# Antibody variants against a YchJ-like protein

The target is a YchJ-like middle NTF2-like domain-containing protein from Bacteroidota.

Target sequence: METELCRCCSGLKYVDCCKSYHQLQADAKTPEALMRSRYCAYALHLADYIVLTTHPNLRHLHQKETILAWAKANSWLKLEICAAENNIVEFKAYYLHQNSMQVHHERSTFLVYKQKWFYLDGEYF

Starting antibody Fv, numbered sequentially along each chain: VH: QITLKESGPTLVKPTQTLTLTCTFSGFSYSFPNMIISWIRQPPGKALEWLASIDFFYTKHYNPSLKSRLTVTKDTSKNQVVLTMTNMDPVDTATYYCARLKRAYLKYWGQGTLVTVSS VL: DIQMTQSPSSLSTSVGDRVTITCRASQDIDTRLAWYQQKPGKAPKLLIYDASSLASGVASRFSGSGSGTDFTFTISSLQPEDVATYFCQQAYNPYSTFGQGTKLEIK

Predicted starting complex, target first:
Amino acid sequence: METELCRCCSGLKYVDCCKSYHQLQADAKTPEALMRSRYCAYALHLADYIVLTTHPNLRHLHQKETILAWAKANSWLKLEICAAENNIVEFKAYYLHQNSMQVHHERSTFLVYKQKWFYLDGEYF
Amino acid sequence: QITLKESGPTLVKPTQTLTLTCTFSGFSYSFPNMIISWIRQPPGKALEWLASIDFFYTKHYNPSLKSRLTVTKDTSKNQVVLTMTNMDPVDTATYYCARLKRAYLKYWGQGTLVTVSS
Amino acid sequence: DIQMTQSPSSLSTSVGDRVTITCRASQDIDTRLAWYQQKPGKAPKLLIYDASSLASGVASRFSGSGSGTDFTFTISSLQPEDVATYFCQQAYNPYSTFGQGTKLEIK
């Protein structure tokens, strides 16, 4: 566990990357760091973290239980950051759903609320 | 780019079950936060929200109609389906599907008029 | 259950006039309110979101303001193409309650 690479594909060990965010010991300082931590949370089935890092005004639209079921239904393979600039992160998430390769390509918008970054929404390709 | 289109019967008899399909394109349904809503509008009257479903199958229903409504989806067909039981002439309305963006209804279908009469 | 009450229910005014429509929520909804325009036979079009933010592609003569329970929609100078029914909608909870609408006509 302490030697495992972070599922966010940063090249760092989990204990030196997303663990502190997931344990709420640190806040992500950039939209890219937040996006990586959210992908890693999907891969580790941390649905509470996905809800917590969604902008407060949009949280009511989602349920932790349905996010958890989705995360568990997939085998999470890889995250590729295509661009990260200002409040925008464009990425590709690779996963298996029912043994079929899926590529989720999204251009996500993030917003600061009470001095923390939050996921707002995205456009899909 | 983004399109939604409602389909289903235009005439329904009282007590029958209405099934409407929303077919959408111009975006992938494979990963998160897309919410499709159903809204109706009786002729000359206000909009009434019916139901919503997100990518993760989180569902919300209008509390006054909850016992009559079911919303489902088929991601392989890019479709969301609304079922409404025990139709009555007062349910005559144009039915829309729409996509939420940031909690607001930004993308709308053209609507389909459903008439309920004997 | 959040009730949305619009005023007036109808309005008739002249091209070039300033138009004001109000919407009141039955509880505090912060700024989570939208305004829509609907022309006969068409689906509604989003004009204003988050009480005051102009939607993409919407003319600058449209504006919104307010917070809490009281909200105002304004057309600074009415144009002929603005003849429509206007609706407010709360986005505070997932149950998307709409106002009853304001029908706008030209004298």
């Amino acid at each position: 566990m302490e030697t495992e690479l972070c599922r966010c594909c940063s090249g760092l060990k989990y204990v030196d990357c997303c663990k502190s965010y997931h344990q709420l010991q640190a806040d992500a300082k950039t939209p890219e760091a937040l996006m990586r931590s959210r992908y890693c949370a999907y891969a580790l089935h941390l649905a509470d973290y996905i809800v917590l890092t969604t902008h407060p005004n949009l949280r009511h639209l989602h349920q932790k239980e349905t996010i958890l079921a989705w995360a568990k239904a997939n085998s999470w393979l890889k995250l590729e950051i295509c661009a990260a600039e200002n409040n925008i992160v464009e990425f590709k998430a690779y996963y298996l759903h029912q043994n079929s390769m899926q590529v989720h390509h999204e251009r996500s918008t993030f917003l600061v609320y009470k001095q923390k970054w939050f996921y707002l929404d995205g456009e899909y390709f | 780019q983004i399109t939604l289109k409602e389909s289903g019967p235009t005439l329904v008899k009282p007590t029958q079950t209405l099934t409407l399909t929303c077919t959408f394109s111009g975006f992938s349904y494979s990963f998160p936060n897309m919410i499709i809503s159903w809204i109706r509008q009786p002729p000359g009257k206000a909009l009434e929200w019916l139901a919503s479903i997100d990518f993760f199958y989180t569902k919300h229903y209008n509390p006054s109609l909850k016992s009559r409504l079911t919303v489902t989806k088929d991601t392989s067909k890019n479709q969301v389906v609304l079922t409404m039981t025990n139709m009555d002439p007062v349910d005559t309305a144009t039915y829309y599907c729409a996509r939420l963006k940031r909690a607001y209804l930004k993308y709308w279908g053209q609507g389909t008029l459903v008439t309920v009469s004997s | 259950d959040i009730q949305m009450t619009q005023s007036p229910s109808s309005l008739s005014t002249s091209v070039g006039d300033r138009v004001t429509i109000t919407c009141r929520a039955s509880q505090d909804i912060d700024t989570r309110l939208a305004w829509y325009q609907q022309k006969p036979g068409k689906a509604p079009k989003l004009l204003i979101y988050d009480a005051s933010s102009l939607a993409s592609g919407v003319a600058s003569r449209f504006s919104g303001s307010g917070s809490g329970t009281d909200f105002t929609f304004t057309i600074s100078s009415l144009q002929p193409e603005d003849v429509a029914t206007y609706f407010c909608q709360q986005a505070y909870n997932p149950y998307s309650t709409f106002g009853q609408g304001t029908k706008l006509e030209i004298k």

All structures and binding effects described here come from computation, and none has been measured.

## Trial 1

Heavy-chain Phe56 packs against target Thr66, Ile67 and Trp70, while heavy-chain Arg99 grazes target Gly122 and Tyr124. What does F56V/R99A do?

Result: The pair ranks worse than the start, which remains the working design. No reliable pose emerges. Valine may be too small to cover the target helix, though either change could be responsible.

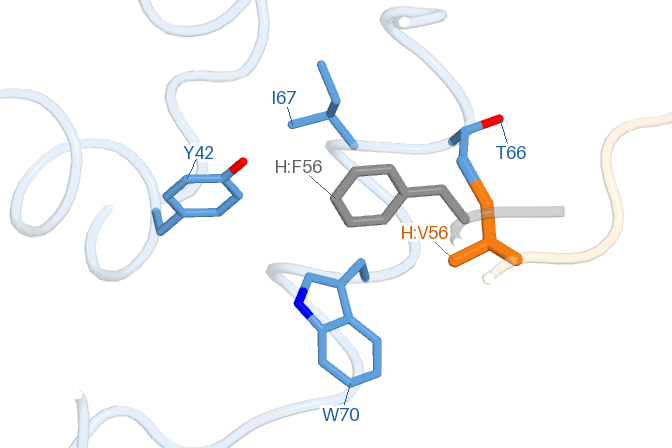
Heavy-chain F56V near target Tyr42, Thr66, Ile67 and Trp70, with the old side chain gray, the new one orange and target residues blue. Only one of the repeated predictions is pictured each time, with dashes for its possible hydrogen bonds; some don't hold up in repeat predictions, and the text doesn't count them.

## Trial 2

Heavy-chain Phe31 rests on target Tyr42, Trp76 and His104; heavy-chain Asn33 contacts target His62 and hydrogen-bonds to Tyr119. How does F31L/N33D fare?

Result: It is predicted to be harmful, and its placement is uncertain. Lost aromatic packing or the added negative charge could contribute.

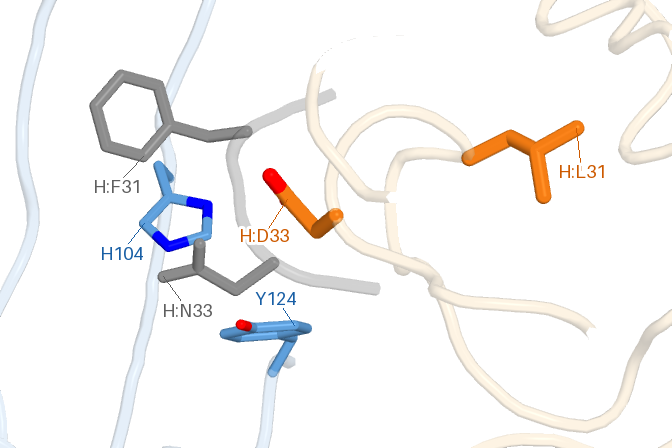
Heavy-chain F31L/N33D near target His104 and Tyr124, with the old binder overlaid on the new pose.

## Trial 3

What if heavy-chain N33D, at the contact with target His62 and Tyr119, accompanies light-chain P94L, which replaces a proline lying against target His60?

Result: This variant ranks worse, with no dependable pose. Both N33D pairings do poorly, hinting that aspartate is unwelcome, but neither tests it alone.

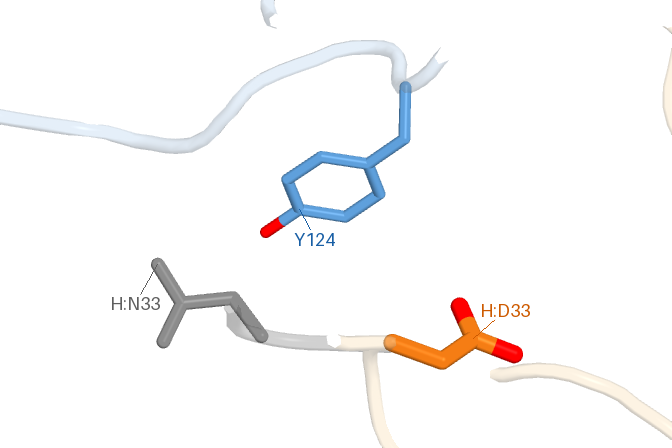
Heavy-chain N33D near target Tyr124, with the old binder overlaid on the new pose.

## Trial 4

Heavy-chain Arg102 packs against target Leu120 and Asp121, forming a salt bridge with the latter. Light-chain Arg32 contacts target Asn57 and hydrogen-bonds to His60. What follows from heavy-chain R102I with light-chain R32Q?

Result: The changes are predicted to be harmful. The geometry is unresolved, but losing positive charge may suit the acidic target strand poorly.

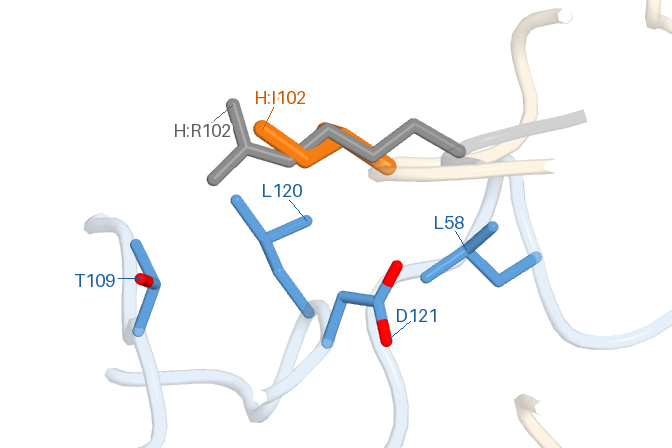
Heavy-chain R102I with target Leu58, Thr109, Leu120 and Asp121.

## Trial 5

Heavy-chain Ser30 brushes target Trp70 and His104, and heavy-chain Phe55 leans on that tryptophan. How does S30Y/F55Y compare?

Result: It ranks worse. Crowding by the larger side chains is possible, although no trustworthy pose confirms it.

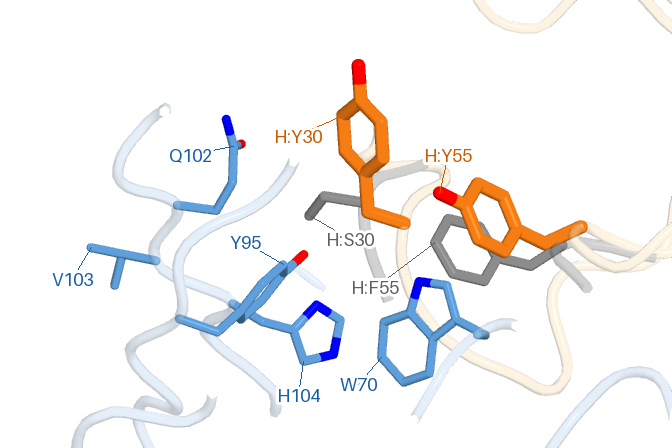
Heavy-chain S30Y/F55Y with target Trp70, Tyr95, Gln102, Val103 and His104.

## Trial 6

Heavy-chain Ala103 lightly touches target Leu58 and Leu61, while light-chain Arg32 meets target Asn57 and His60. What happens with heavy-chain A103G and light-chain R32I?

Result: The combination is predicted to be harmful and cannot be placed confidently. Isoleucine cannot make arginine's side-chain hydrogen bonds, one possible cause.

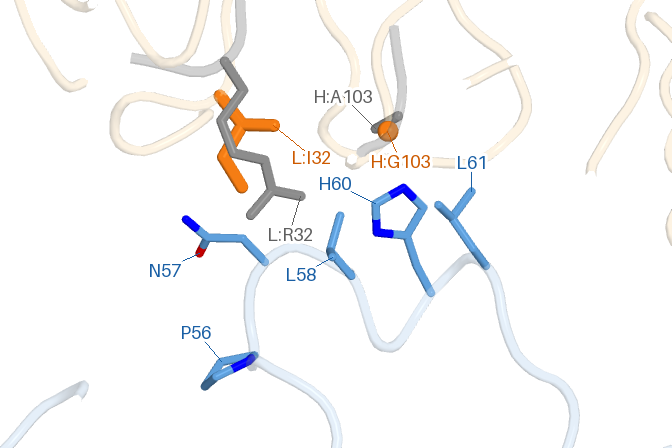
Light-chain R32I and heavy-chain A103G with target Pro56, Asn57, Leu58, His60 and Leu61.

## Trial 7

Heavy-chain Phe31 contacts target Tyr42, Trp76 and His104, and heavy-chain Lys101 forms a salt bridge with target Glu123. Where does F31S/K101Y rank?

Result: It ranks worse, without a reliable pose. Removing both an aromatic contact and a charge pair plausibly explains this.

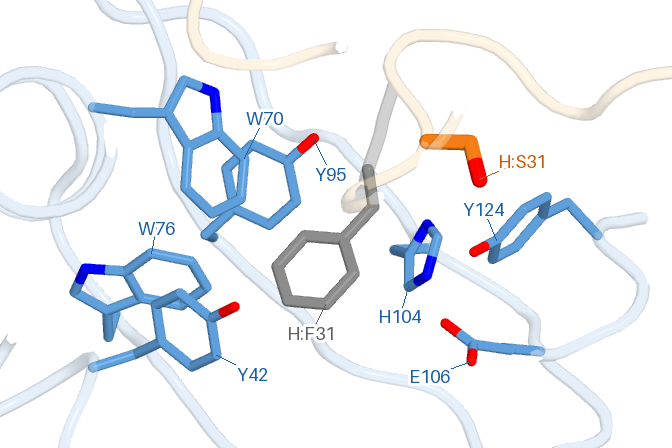
Heavy-chain F31S with target Tyr42, Trp70, Trp76, Tyr95, His104, Glu106 and Tyr124.

## Trial 8

Heavy-chain Ser30 grazes target Trp70 and His104, and heavy-chain Tyr57 just reaches target Thr66. What does S30G/Y57G do?

Result: It ranks far better and becomes the working design. Gly30 has no stable contact, and Gly57 still brushes target Thr66. Heavy-chain Ile35 and Thr58 gain packing against target His62, and Thr58 hydrogen-bonds to the target Gln63 backbone. Heavy-chain Phe31 loses its packing with target Trp76, and heavy-chain Asn33 its bond to target Tyr119. The glycines may let the loops settle differently, though neither is tested alone.

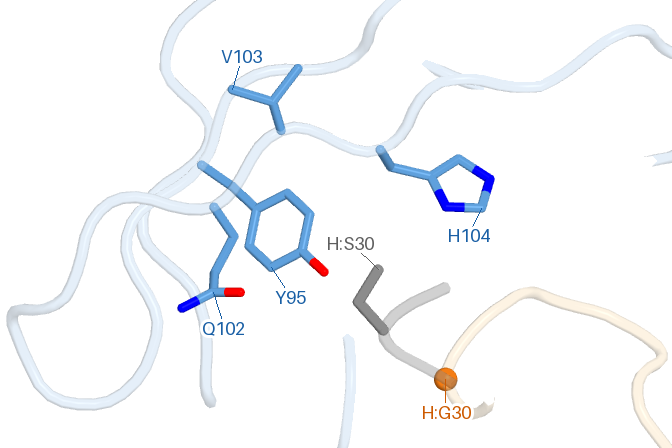
Heavy-chain S30G with target Tyr95, Gln102, Val103 and His104.

## Trial 9

Heavy-chain Asp54 packs against and hydrogen-bonds to target His62. What is the effect of D54S?

Result: The change is predicted to be harmless, ranking about level, and is not carried forward. Ser54 makes no steady contact, but heavy-chain Phe31 regains target Trp76 and heavy-chain Lys101 packs against target Asp121, perhaps compensating.

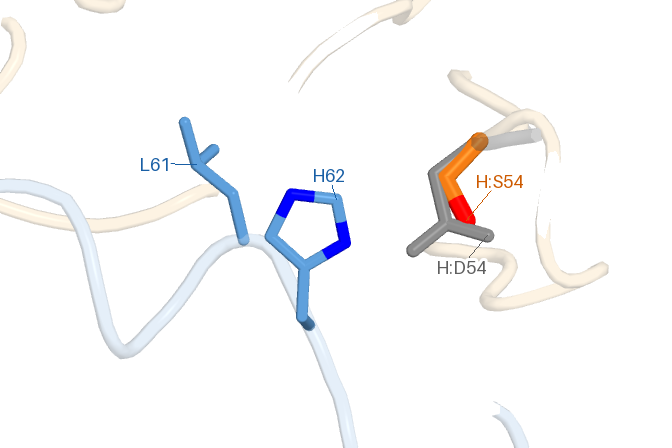
Heavy-chain D54S with target Leu61 and His62.

## Trial 10

Heavy-chain Ile35 sits against target Leu61 and His62. How does I35V fare?

Result: Predicted to be helpful, it joins the working design. Val35 retains only the packing against target Leu61. The smaller hydrophobic side chain may fit more easily, but the contacts alone do not explain the gain.

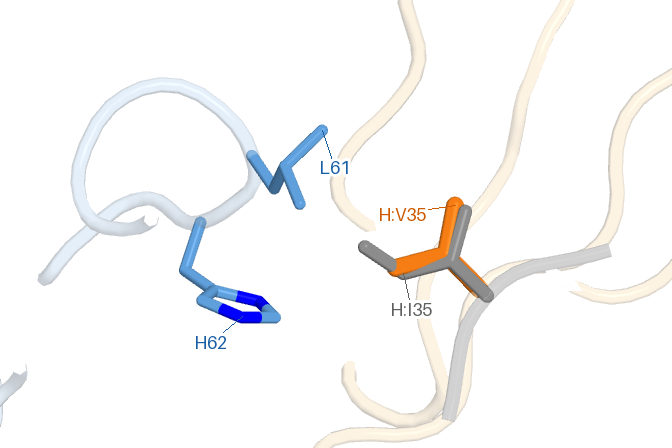
Heavy-chain I35V with target Leu61 and His62.

## Trial 11

What happens when heavy-chain D54E lengthens the acidic side chain that hydrogen-bonds to target His62?

Result: The variant ranks far worse and lacks a dependable pose. Since serine is tolerated and glutamate keeps the charge, extra length is the likely problem.

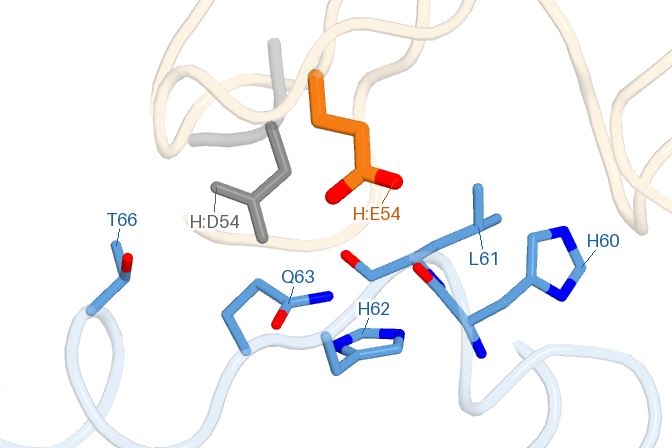
Heavy-chain D54E with target His60, Leu61, His62, Gln63 and Thr66.

## Trial 12

Heavy-chain Pro32 now lightly touches target Tyr42, His104, Glu106 and Tyr124; heavy-chain Ala103 grazes target Leu58 and Leu61. How does P32G/A103G compare?

Result: The pair ranks far better and is carried forward. Gly32 brushes target His104, Glu106, Tyr119 and Tyr124, and Gly103 only Leu58. Heavy-chain Phe27 gains packing against target Tyr124, and heavy-chain Phe31 against target Trp70 and Ala93. Heavy-chain Arg102 loses its packing and salt bridge with target Asp121. Added flexibility may seat the aromatic rings better, but the credit cannot be divided between the changes.

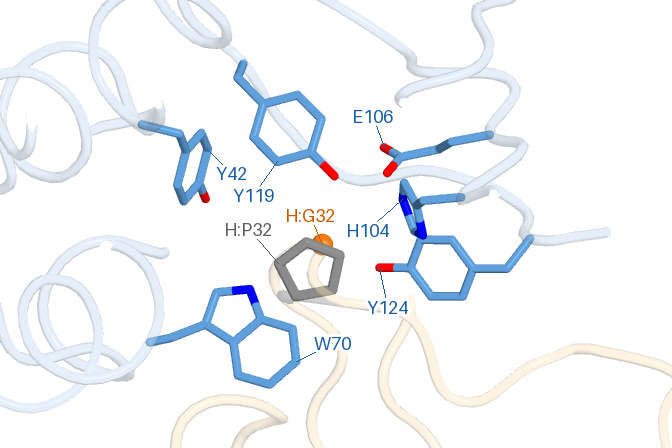
Heavy-chain P32G with target Tyr42, Trp70, His104, Glu106, Tyr119 and Tyr124.

## Trial 13

Heavy-chain His60 rests on target Leu61, and heavy-chain Gly103 skims target Leu58. What does H60W/G103M do?

Result: It is predicted to be very harmful, leaving the pose uncertain. Either larger side chain could crowd these target leucines.

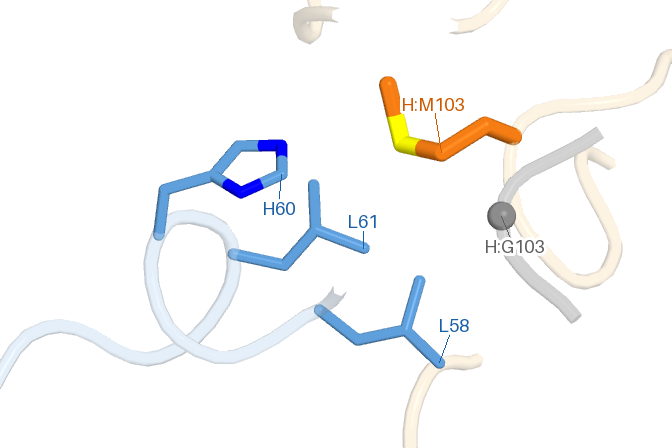
Heavy-chain G103M with target Leu58, His60 and Leu61.

## Trial 14

Heavy-chain Phe31 now nestles among target Tyr42, Trp70, Trp76, Ala93, Tyr95 and His104, its backbone hydrogen-bonding to that histidine. Where does F31W rank?

Result: It ranks about the same, so the working design keeps phenylalanine. Trp31 packs against the same residues and hydrogen-bonds to target Tyr95 and His104. Heavy-chain Phe27 loses its packing with target Tyr124, possibly offsetting any benefit.

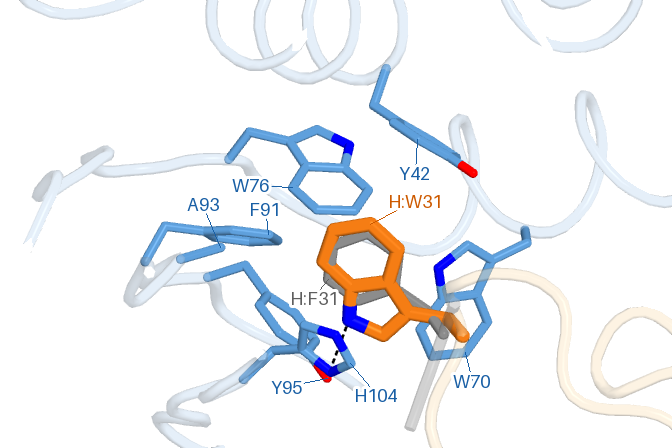
Heavy-chain F31W with target Tyr42, Trp70, Trp76, Phe91, Ala93, Tyr95 and His104.

## Trial 15

Heavy-chain Ser28 hydrogen-bonds to the target Phe125 backbone, while heavy-chain Gly103 grazes target Leu58. How does S28F/G103M fare?

Result: It ranks far worse, with no reliable placement. Phenylalanine lacks serine's hydrogen-bonding hydroxyl, and a second large drop involving G103M suggests, without proving, that space there is tight.

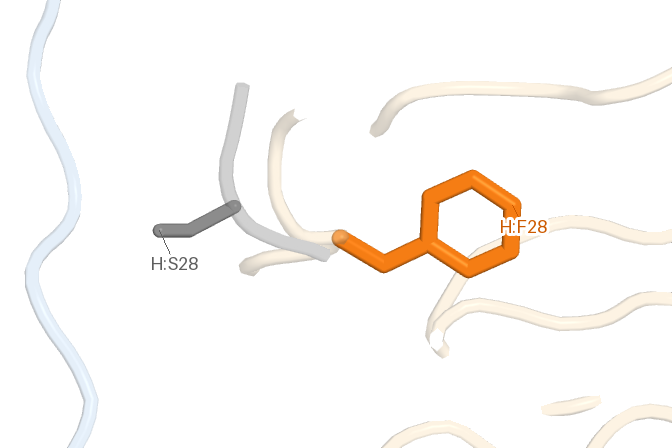
Heavy-chain S28F, with the old binder overlaid on the new pose and no target residue near enough to draw.

## Trial 16

Heavy-chain Lys101 forms salt bridges with target Asp121 and Glu123 and hydrogen-bonds to the Gly122 backbone. Light-chain Asn93 brushes target His60. What follows from heavy-chain K101H with light-chain N93Q?

Result: The pair is predicted to be harmful. His101 only grazes the two acids, while Gln93 keeps its slight contact. Heavy-chain His60 gains a hydrogen bond to the backbone of target His60, and heavy-chain Asn33 loses packing with target Asp121. Histidine, shorter and mostly neutral, probably cannot replace lysine's charge pairing, though it is not tested alone.

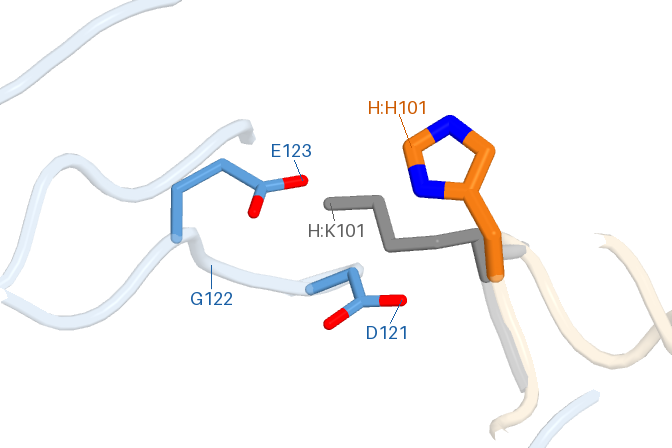
Heavy-chain K101H with target Asp121, Gly122 and Glu123.

## What this target wants from a binder

The best design overall comes from trial 12. It carries heavy-chain S30G/P32G/I35V/Y57G/A103G, ranks far better than the start and has a confidently predicted interface.

Final sequence: VH: QITLKESGPTLVKPTQTLTLTCTFSGFSYGFGNMVISWIRQPPGKALEWLASIDFFGTKHYNPSLKSRLTVTKDTSKNQVVLTMTNMDPVDTATYYCARLKRGYLKYWGQGTLVTVSS VL: DIQMTQSPSSLSTSVGDRVTITCRASQDIDTRLAWYQQKPGKAPKLLIYDASSLASGVASRFSGSGSGTDFTFTISSLQPEDVATYFCQQAYNPYSTFGQGTKLEIK

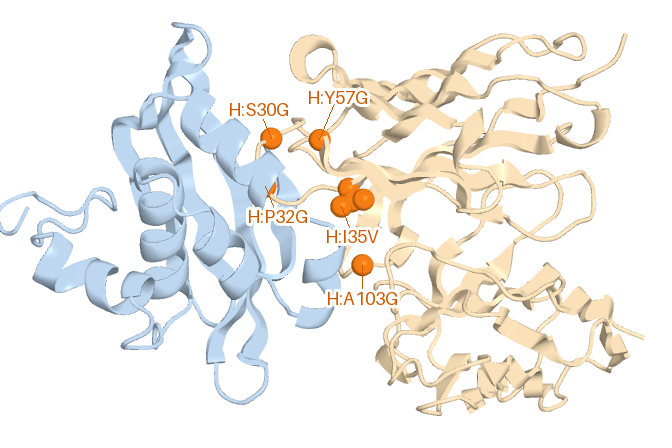
The final complex, with the target pale blue, the binder pale orange and side chains that differ from the start as orange spheres.

The predictions favor an interface carried mainly by the heavy chain. Its position 31 suits phenylalanine or tryptophan in the target's aromatic pocket, while heavy-chain Phe55 and Phe56 cover the helix around target Trp70. Long, positive side chains at heavy-chain 99 and 101 complement the acidic strand bearing target Asp121 and Glu123. Heavy-chain Ser28, Asn33 and Thr58 supply hydrogen bonds, and light-chain Arg32 and Pro94 add packing against target Asn57 and His60.

Around these contacts, the predictions favor small heavy-chain residues: valine at 35, aspartate or serine at 54, and glycines, tested in pairs, at 30, 32, 57 and 103. They argue against glutamate at heavy-chain 54. With less certainty, because the changes come paired, they also disfavor added bulk at heavy-chain 28, 30, 60 and 103, aspartate at 33, and removing the interface's aromatic rings or positive charges.